Tuning an antibody against a Fis family transcriptional regulator

The target, a bacterial Fis family transcriptional regulator or one domain of it: MKSSNPQIGSAFDDYLEAEDLLTEANEIAIKRVIAWQLQQEITSKQMTKTSVAKAMGTSRAAVDRLLDPTNTSVTLNTLGKAASVLGKRIKIELVEG

The starting binder, an antibody Fv: VH: EVQLVESGGGLIQPGGSLRLSCVVSGFTISDSDMSWIRQAPGKGLEWVSVIESNGSTSYADSVKGRFTISRDSSQNTLYLQMNSLRAEDTAVYYCARLESDPDAWGQGTLVTVSS VL: DIQMTQSPSPLSASVGDRVTITCQASQDIYINLNWYQQKPGKAPKLLIHDAKKLQAGVPSRFSGSGSGTDFTFTISSLQPEDIATYYCQQDYSYPLTFGGGTKVEIK

Computed backbone of the complex, before any changes:
């Protein structure tokens, strides 16, 4: 029968909280990179955000959310449509933790 | 109520500089793309510049390198710094929020560039 | 830059007439075409966006159609208050560009 140690339980809880915050930071960092890349492609093609929205079949507001580096609530479908409109493809890899 | 009020126009000699201001009320300027559009006397509309909500700027070729669009969110004000002015820059200058329903425009301010 | 060629200019018509204005883009702009009305001494006002969608409060006698390079603006029954200059404008790419305008007059 293993005895519990209050210090161990508290340290483990702190670790879990830190991992949750780290997970959010990683999502924001990924979104910042993708949003930046999409914006650069739009700028290089001299397109307006309005024309991107129309080509994607979505609203200007949806494009604004897509390009917002802090909005991580974007679907793979939406990212794929944006990339396709800009003549690009998205590559995603799972890497070692 | 949305209002846009331009100021800073006037008579200036070629090569001179002016700064136009557009004071905005009824919305937060940094939440929208803001444009300057001009109209020479008796002529059509010409888009001059935009500052997008994210701060990105674009300019008409006729003004690139001479004009600078900017904003001050704390004062809810849009600016157009116009340098190296030429006679062909003579126009009424409007500030506008184009991508909205309804669209929003100021009353315009006249810039006259003449010897 | 995308050139917008607008015709006719000017245009005279009678009250009640059907008025048609055309706009041609120098390249494919999909449906990224807007129509503005400007009365003398006033700022322009957006009537139609996305080639055919009316802005709120715009009378149903105004309509737009087209896509790609060829666009049409129609007033089904001209009213005295419709005396104005009408502009098409593309928002496909920067720089944004306007047509030359069509001044509509009552004869």
């Amino acid at each position: 029968m293993k005895s519990s140690n209050p210090q161990i339980g508290s340290a483990f809880d702190d670790y879990l909280e830190a991992e949750d915050l780290l997970t959010e930071a990683n999502e924001i960092a990924i979104k910042r990179v993708i949003a930046w890349q999409l914006q650069q492609e739009i700028t290089s093609k001299q397109m307006t955000k309005t024309s991107v929205a129309k080509a994607m079949g979505t609203s200007r507001a949806a494009v604004d959310r897509l390009l917002d580096p802090t909005n991580t609530s974007v679907t793979l479908n939406t990212l794929g449509k944006a990339a396709s409109v800009l003549g690009k493809r998205i590559k995603i890899e799972l890497v070692e933790g | 109520e949305v209002q846009l009020v331009e100021s800073g126009g006037g008579l200036i000699q070629p090569g001179g500089s002016l700064r136009l201001s557009c004071v905005v009320s009824g919305f937060t300027i940094s939440d929208s793309d803001m444009s300057w559009i001009r109209q020479a006397p008796g002529k059509g509309l010409e888009w001059v510049s935009v500052i997008e909500s994210n701060g990105s700027t674009s300019y008409a070729d006729s003004v690139k390198g001479r004009f600078t669009i900017s904003r001050d969110s704390s004062q809810n004000t849009l600016y157009l710094q116009m340098n190296s002015l030429r006679a062909e820059d003579t126009a009424v200058y409007y500030c506008a929020r184009l991508e909205s329903d309804p669209d929003a425009w100021g009353q315009g301010t006249l810039v006259t560039v003449s010897s | 830059d995308i050139q917008m060629t607008q015709s006719p200019s000017p245009l005279s018509a009678s009250v009640g007439d059907r008025v048609t204005i055309t706009c041609q883009a120098s390249q494919d702009i999909y449906i990224n075409l807007n129509w503005y009305q400007q009365k003398p001494g006033k700022a322009p006002k957006l009537l139609i966006h996305d080639a055919k969608k009316l802005q709120a409060g715009v009378p149903s006698r105004f309509s737009g159609s087209g896509s790609g390079t060829d666009f049409t603006f129609t007033i089904s029954s001209l009213q005295p208050e419709d005396i104005a200059t009408y502009y098409c404008q593309q928002d496909y790419s920067y720089p944004l560009t306007f047509g030359g305008g069509t001044k509509v007059e009552i004869k």

The site spans a target loop, Q46, M47 and T48, and nearby helical residues including Q39, K49, T50, S51, K54 and R60. At the start, VL Y92 and Y94 in CDR-L3 bond to the loop's backbone. VL D50 and D91 form salt bridges with target K54, while VH D33 and E99 do the same with target R60. Binder residues are marked VH or VL and numbered sequentially along each chain. All structures and binding effects here are model predictions, not experimental findings.

In round 1, the VL Y94->L variant is predicted to lose a great deal of affinity. The tyrosine rests against target T48 while its backbone hydrogen-bonds to that of target Q46. With leucine, the model cannot place the antibody reliably. Leucine could make the same backbone bond, so the aromatic ring may be what holds this stretch in position.

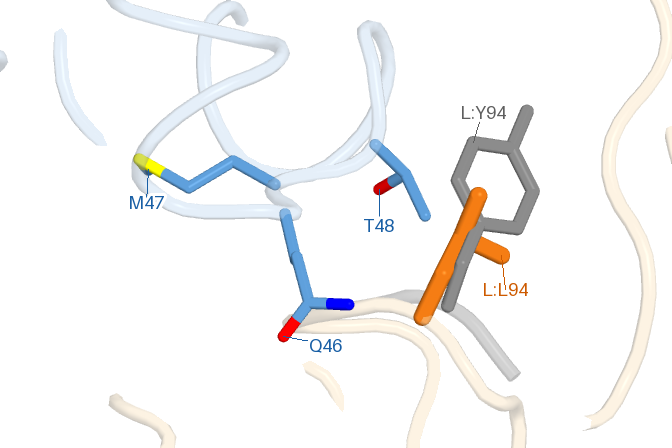
VL Y94->L beside target Q46, M47 and T48, with the old side chain in gray, the new one in orange and the target residues in blue. Dashes in these pictures mark polar contacts in a single prediction; the text counts only contacts that most of the models share.

Round 2 pairs VH S53->K with VL Y94->I, and the changes badly hurt predicted binding. VH S53 only grazes target K49, but a lysine there would bring like charges together. Isoleucine, meanwhile, removes the ring that lies on target T48. No dependable complex emerges, and either change could be responsible.

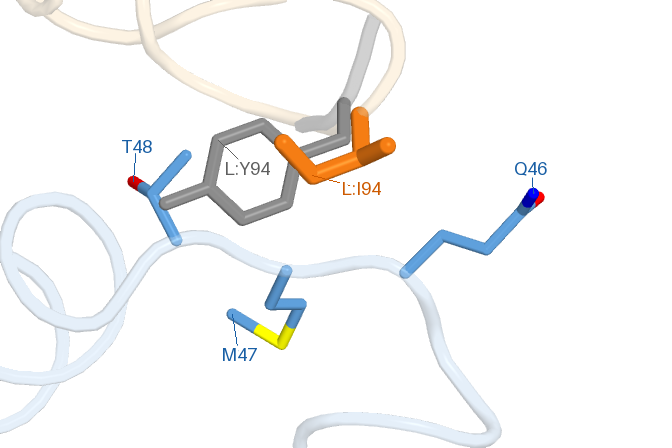
VL Y94->I with target Q46, M47 and T48.

Round 3 brings VH D33->Y and VL Y94->S; relative to the running best, modelled binding deteriorates sharply. The binding geometry becomes uncertain, leaving only chemistry to go on. Tyrosine lacks the charge that VH D33 offers target R60, and serine is probably too small to cover target T48.

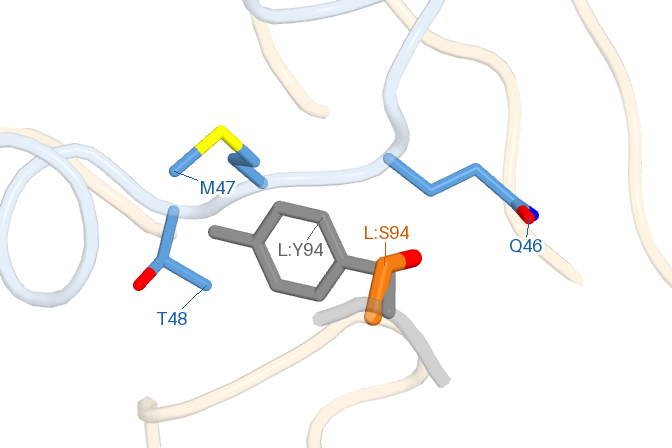
VL Y94->S next to target Q46, M47 and T48.

If VL Y92->R and VL Y94->D are introduced, as in round 4, the predicted verdict is severe impairment. VL Y92 lies against target S51 and makes backbone hydrogen bonds with target T48 and S51, so this pair replaces both tyrosines that hold CDR-L3 along the target loop. The variant has no clear docking position.

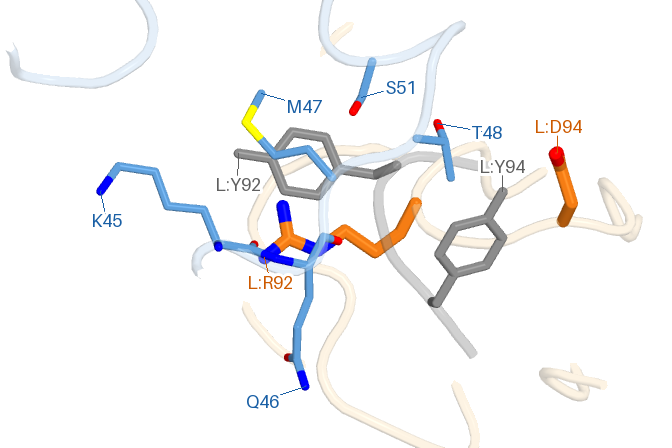
VL Y92->R and Y94->D with target K45 through T48 and S51.

Round 5 evaluates VL Y30->K with VL Y94->E, and the computed call is strongly unfavorable. VL Y30, in CDR-L1, leans on target K54, where another lysine might be repelled. The model offers no trustworthy structure to check this against, and losing the VL Y94 ring could be enough by itself.

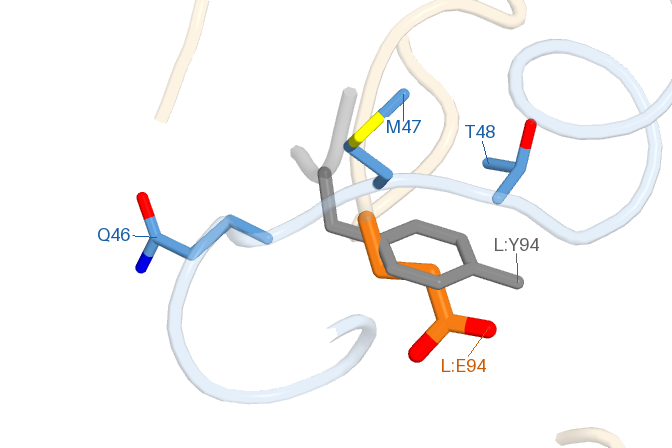
VL Y94->E alongside target Q46, M47 and T48.

In round 6, the variant with VL Y30->W and VL L96->Y is predicted to bind far less favorably than the running best. Both changes add bulk, one against target K54 and the other at a position that just brushes target T48. Crowding is a plausible cause, though there is no settled complex to show it.

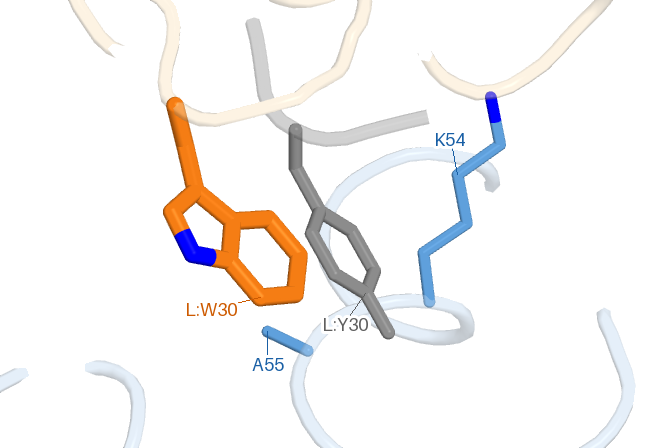
VL Y30->W near target K54 and A55.

In round 7, the variant carrying VH D33->T and VL I31->V is expected to lose much of its affinity. Threonine cannot keep the salt bridge to target R60, while valine trims a residue that hardly reaches target K54. The lost charge is the likelier cause, but the changes come together and the antibody's placement is unresolved.

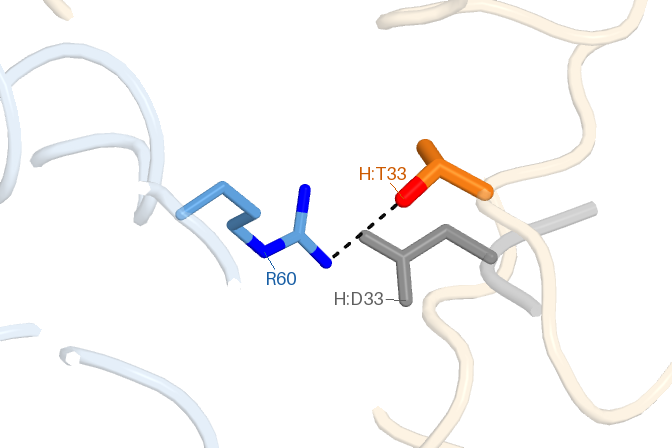
VH D33->T with target R60.

Round 8 combines VL S93->Y with VL Y94->L, and the pair hurts predicted binding. VL S93 only skims target Q46, M47 and T48, and the ring at VL position 94 is gone again. The drop is milder than with leucine alone, so the new tyrosine may compensate in part, but no reliable structure shows how. The starting design remains the running best.

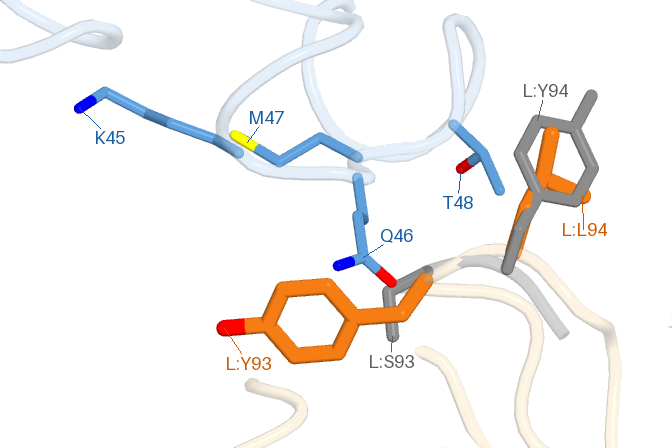
VL S93->Y and Y94->L beside target K45 through T48.

Round 9 brings VH E99->L and VL S93->A; relative to the running best, modelled binding improves. In CDR-H3, VH E99 gives up a hydrogen bond to target T50 and a salt bridge to target R60, and the leucine settles against target T48 instead. VL A93 touches the target loop as lightly as serine does. Nonpolar contact may be worth more here than another acid, since VH D33 already pairs with target R60, but neither change is tested alone.

Both carry forward. In this new running best, VH E52 forms a salt bridge with target K49, VH N54 sits at the edge of that lysine, and VL Y92 also contacts target M47.

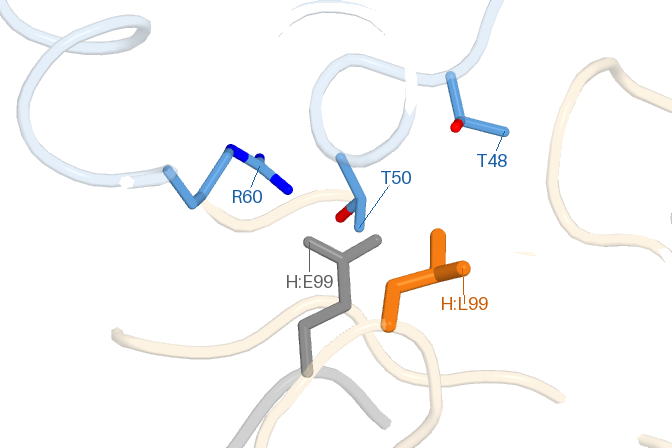
VH E99->L among target T48, T50 and R60.

If VH E52->Y and VL Y92->S are introduced, as in round 10, the expected result is a large impairment. The first removes the charge facing target K49, and the second removes the ring lying across target M47 and S51. Either loss might explain why the model no longer finds a convincing fit.

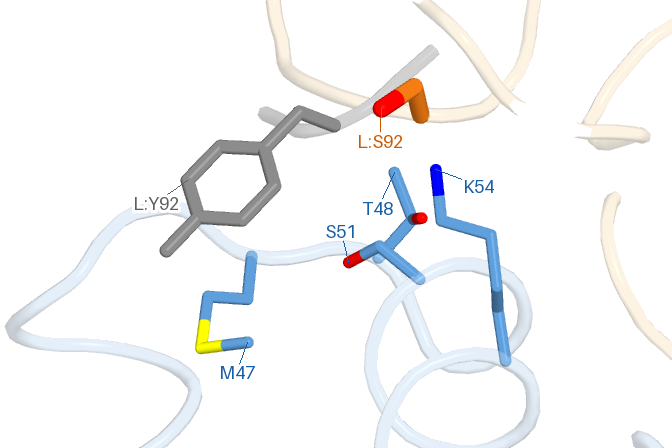
VL Y92->S with target M47, T48, S51 and K54.

Round 11 evaluates VH N54->S with VL Y92->V, and the prediction is strongly unfavorable. VH N54 has little contact to lose, whereas VL Y92 is closely engaged with target M47, T48 and S51. That points tentatively to the valine, although the variant's position on the target is too uncertain to read.

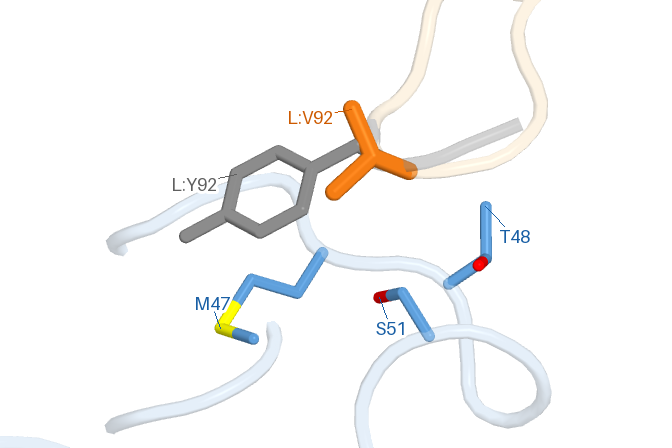
VL Y92->V near target M47, T48 and S51.

In round 12, the VH N54->T variant is predicted to bind less favorably than the running best. Where asparagine grazes target K49, threonine hydrogen-bonds to target Q39 and contacts target L67, and the interface rearranges. Target K49 trades its salt bridge with VH E52 for one with VH D33 and a hydrogen bond with VH S53. VL I31 gains contact with target K54, but VL N32 loses its packing with target S51, as does VL Y92 with target M47. The new contacts apparently fail to repay those displaced.

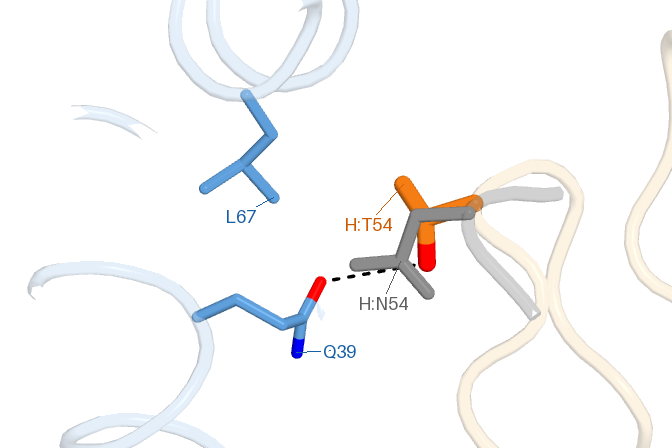
VH N54->T with target Q39 and L67, the old binder overlaid on the new pose.

In round 13, the variant with VH L99->T and VL L96->M is predicted to lose affinity. The shorter threonine gives up leucine's contact with target T48 and finds no lasting replacement, while methionine stays as marginal to that residue as VL L96. A hydrogen bond from VL N32 to target K54 also disappears. This fits a useful packing role for VH L99, without isolating it.

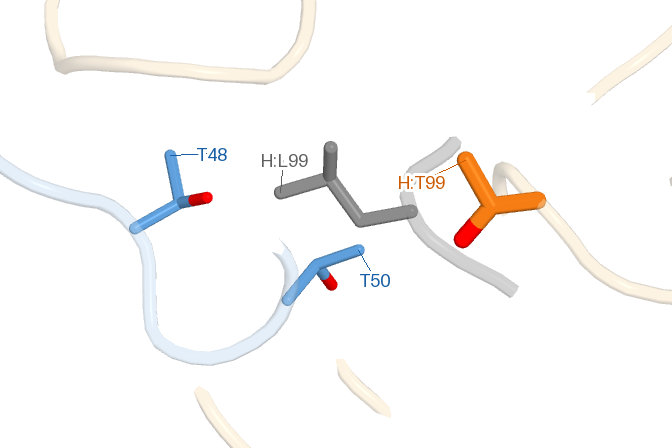
VH L99->T beside target T48 and T50.

Round 14 pairs VH D33->I with VL D50->L, and the changes greatly hurt computed binding. Each swaps a salt-bridging acid for a hydrocarbon, one facing target R60 and the other target K54. No credible complex results, probably because nonpolar side chains are poor partners for those charges.

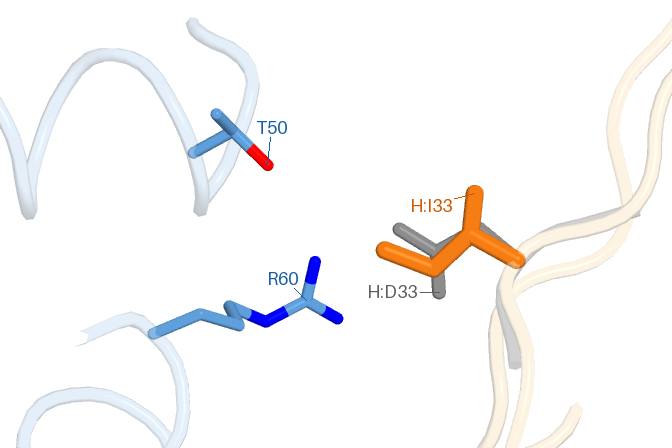
VH D33->I with target T50 and R60, the variant overlaid on the earlier design's pose.

Round 15 brings VH N54->D; relative to the running best, predicted binding improves greatly. Aspartate is almost the same shape as asparagine, but its charge turns a glancing contact with target K49 into a salt bridge, joining VH E52 in CDR-H2. Across the interface, VL A93 now rests on target Q46 and VL Y94 adds a backbone hydrogen bond to it. Given the threonine result, the benefit seems to come from adding charge while preserving shape. This change is tested alone, so it earns the credit, and it carries forward.

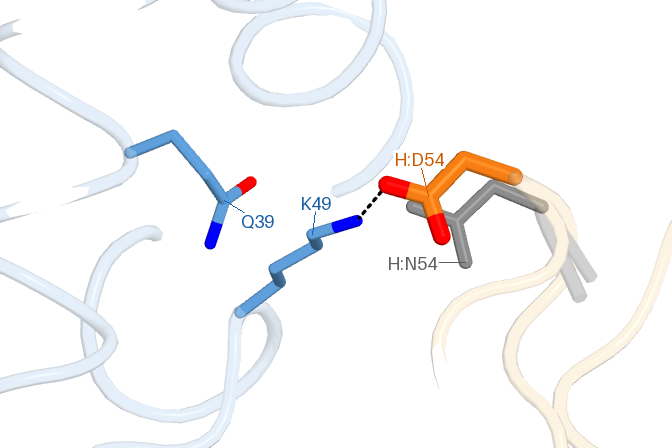
VH N54->D with target Q39 and K49.

If VH D101->L and VL D91->E are introduced, as in round 16, the modelled verdict is improvement. The longer glutamate keeps both the backbone hydrogen bond to target T48 and the salt bridge to target K54. VH position 101 has no stable target contact before or after, and VH E52 loses its packing against target K49 while still pairing with its charge. These contacts do not explain the gain. Both changes join the running best.

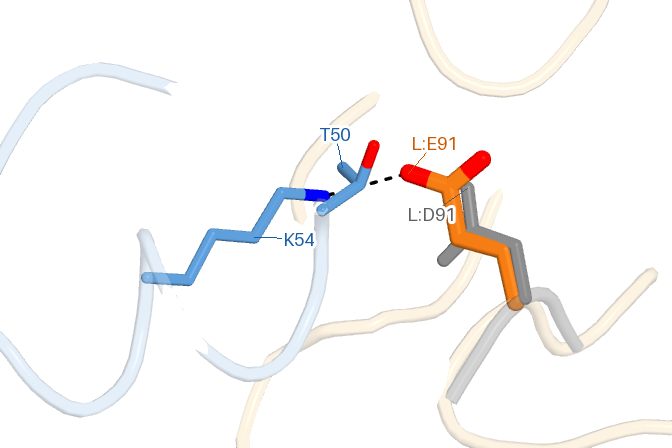
VL D91->E near target T50 and K54.

Round 17 evaluates VL Y30->M with VL Y92->V, and the computed call is heavily unfavorable. Methionine lets go of target K54. Valine keeps the backbone bonds to target T48 and S51 and still lies against the serine, but no longer reaches target M47. Backbone bonding alone therefore seems insufficient without the packing from one or both rings.

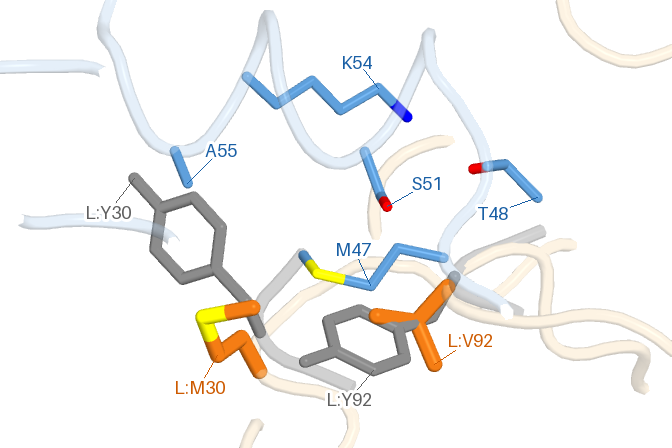
VL Y92->V and Y30->M with target M47, T48, S51, K54 and A55.

In round 18, the VL Y94->W variant is expected to bind about as favorably as the running best. Tryptophan preserves the backbone bonds to target Q46 and the contact with target T48, and VH L99 picks up packing against target T50. This supports a need for an aromatic ring at VL position 94, although the nonaromatic replacements are all tested in the starting design. With no clear gain, tyrosine stays.

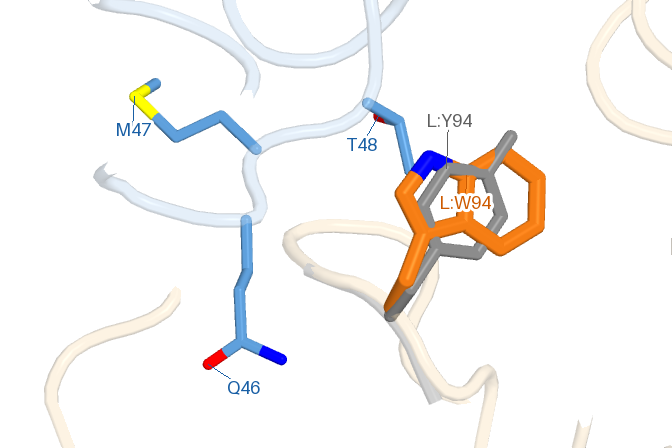
VL Y94->W beside target Q46, M47 and T48.

The overall best is the round 16 design, which is predicted to bind far better than the start, with a confidently modelled interface. It carries VH N54->D, E99->L and D101->L, together with VL D91->E and S93->A.

Its sequence: VH: EVQLVESGGGLIQPGGSLRLSCVVSGFTISDSDMSWIRQAPGKGLEWVSVIESDGSTSYADSVKGRFTISRDSSQNTLYLQMNSLRAEDTAVYYCARLLSLPDAWGQGTLVTVSS VL: DIQMTQSPSPLSASVGDRVTITCQASQDIYINLNWYQQKPGKAPKLLIHDAKKLQAGVPSRFSGSGSGTDFTFTISSLQPEDIATYYCQQEYAYPLTFGGGTKVEIK

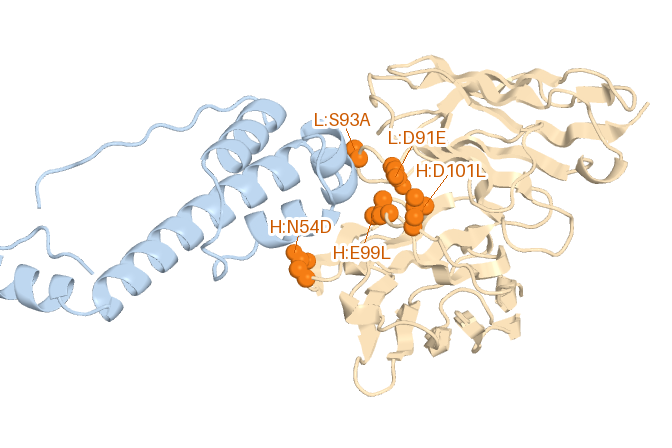
The whole final complex, with the target in pale blue, the binder in pale orange and the side chains that differ from the start as orange spheres.

Against this target, the predictions favor acids facing the basic residues: VH D33 for target R60, VH E52 and D54 for target K49, and VL D50 and E91 for target K54. The evidence is cleanest for aspartate at VH position 54. They also favor a CDR-L3 that bonds backbone to backbone with target Q46 and T48, supported by tyrosine at VL position 92 and tyrosine or tryptophan at VL position 94. VL Y30 against target K54 and a nonpolar VH L99 against target T48 look worth keeping too, though that evidence comes from paired changes.

The predictions argue against nonaromatic side chains at VL positions 92 and 94, threonine at VH position 54, and enlarging VL Y30 and L96 together. Variants that remove the acid from VH D33, VH E52 or VL D50 also fare poorly, always alongside another change. The favored binder keeps its aromatic grip on the target loop and matches the positive charges around it.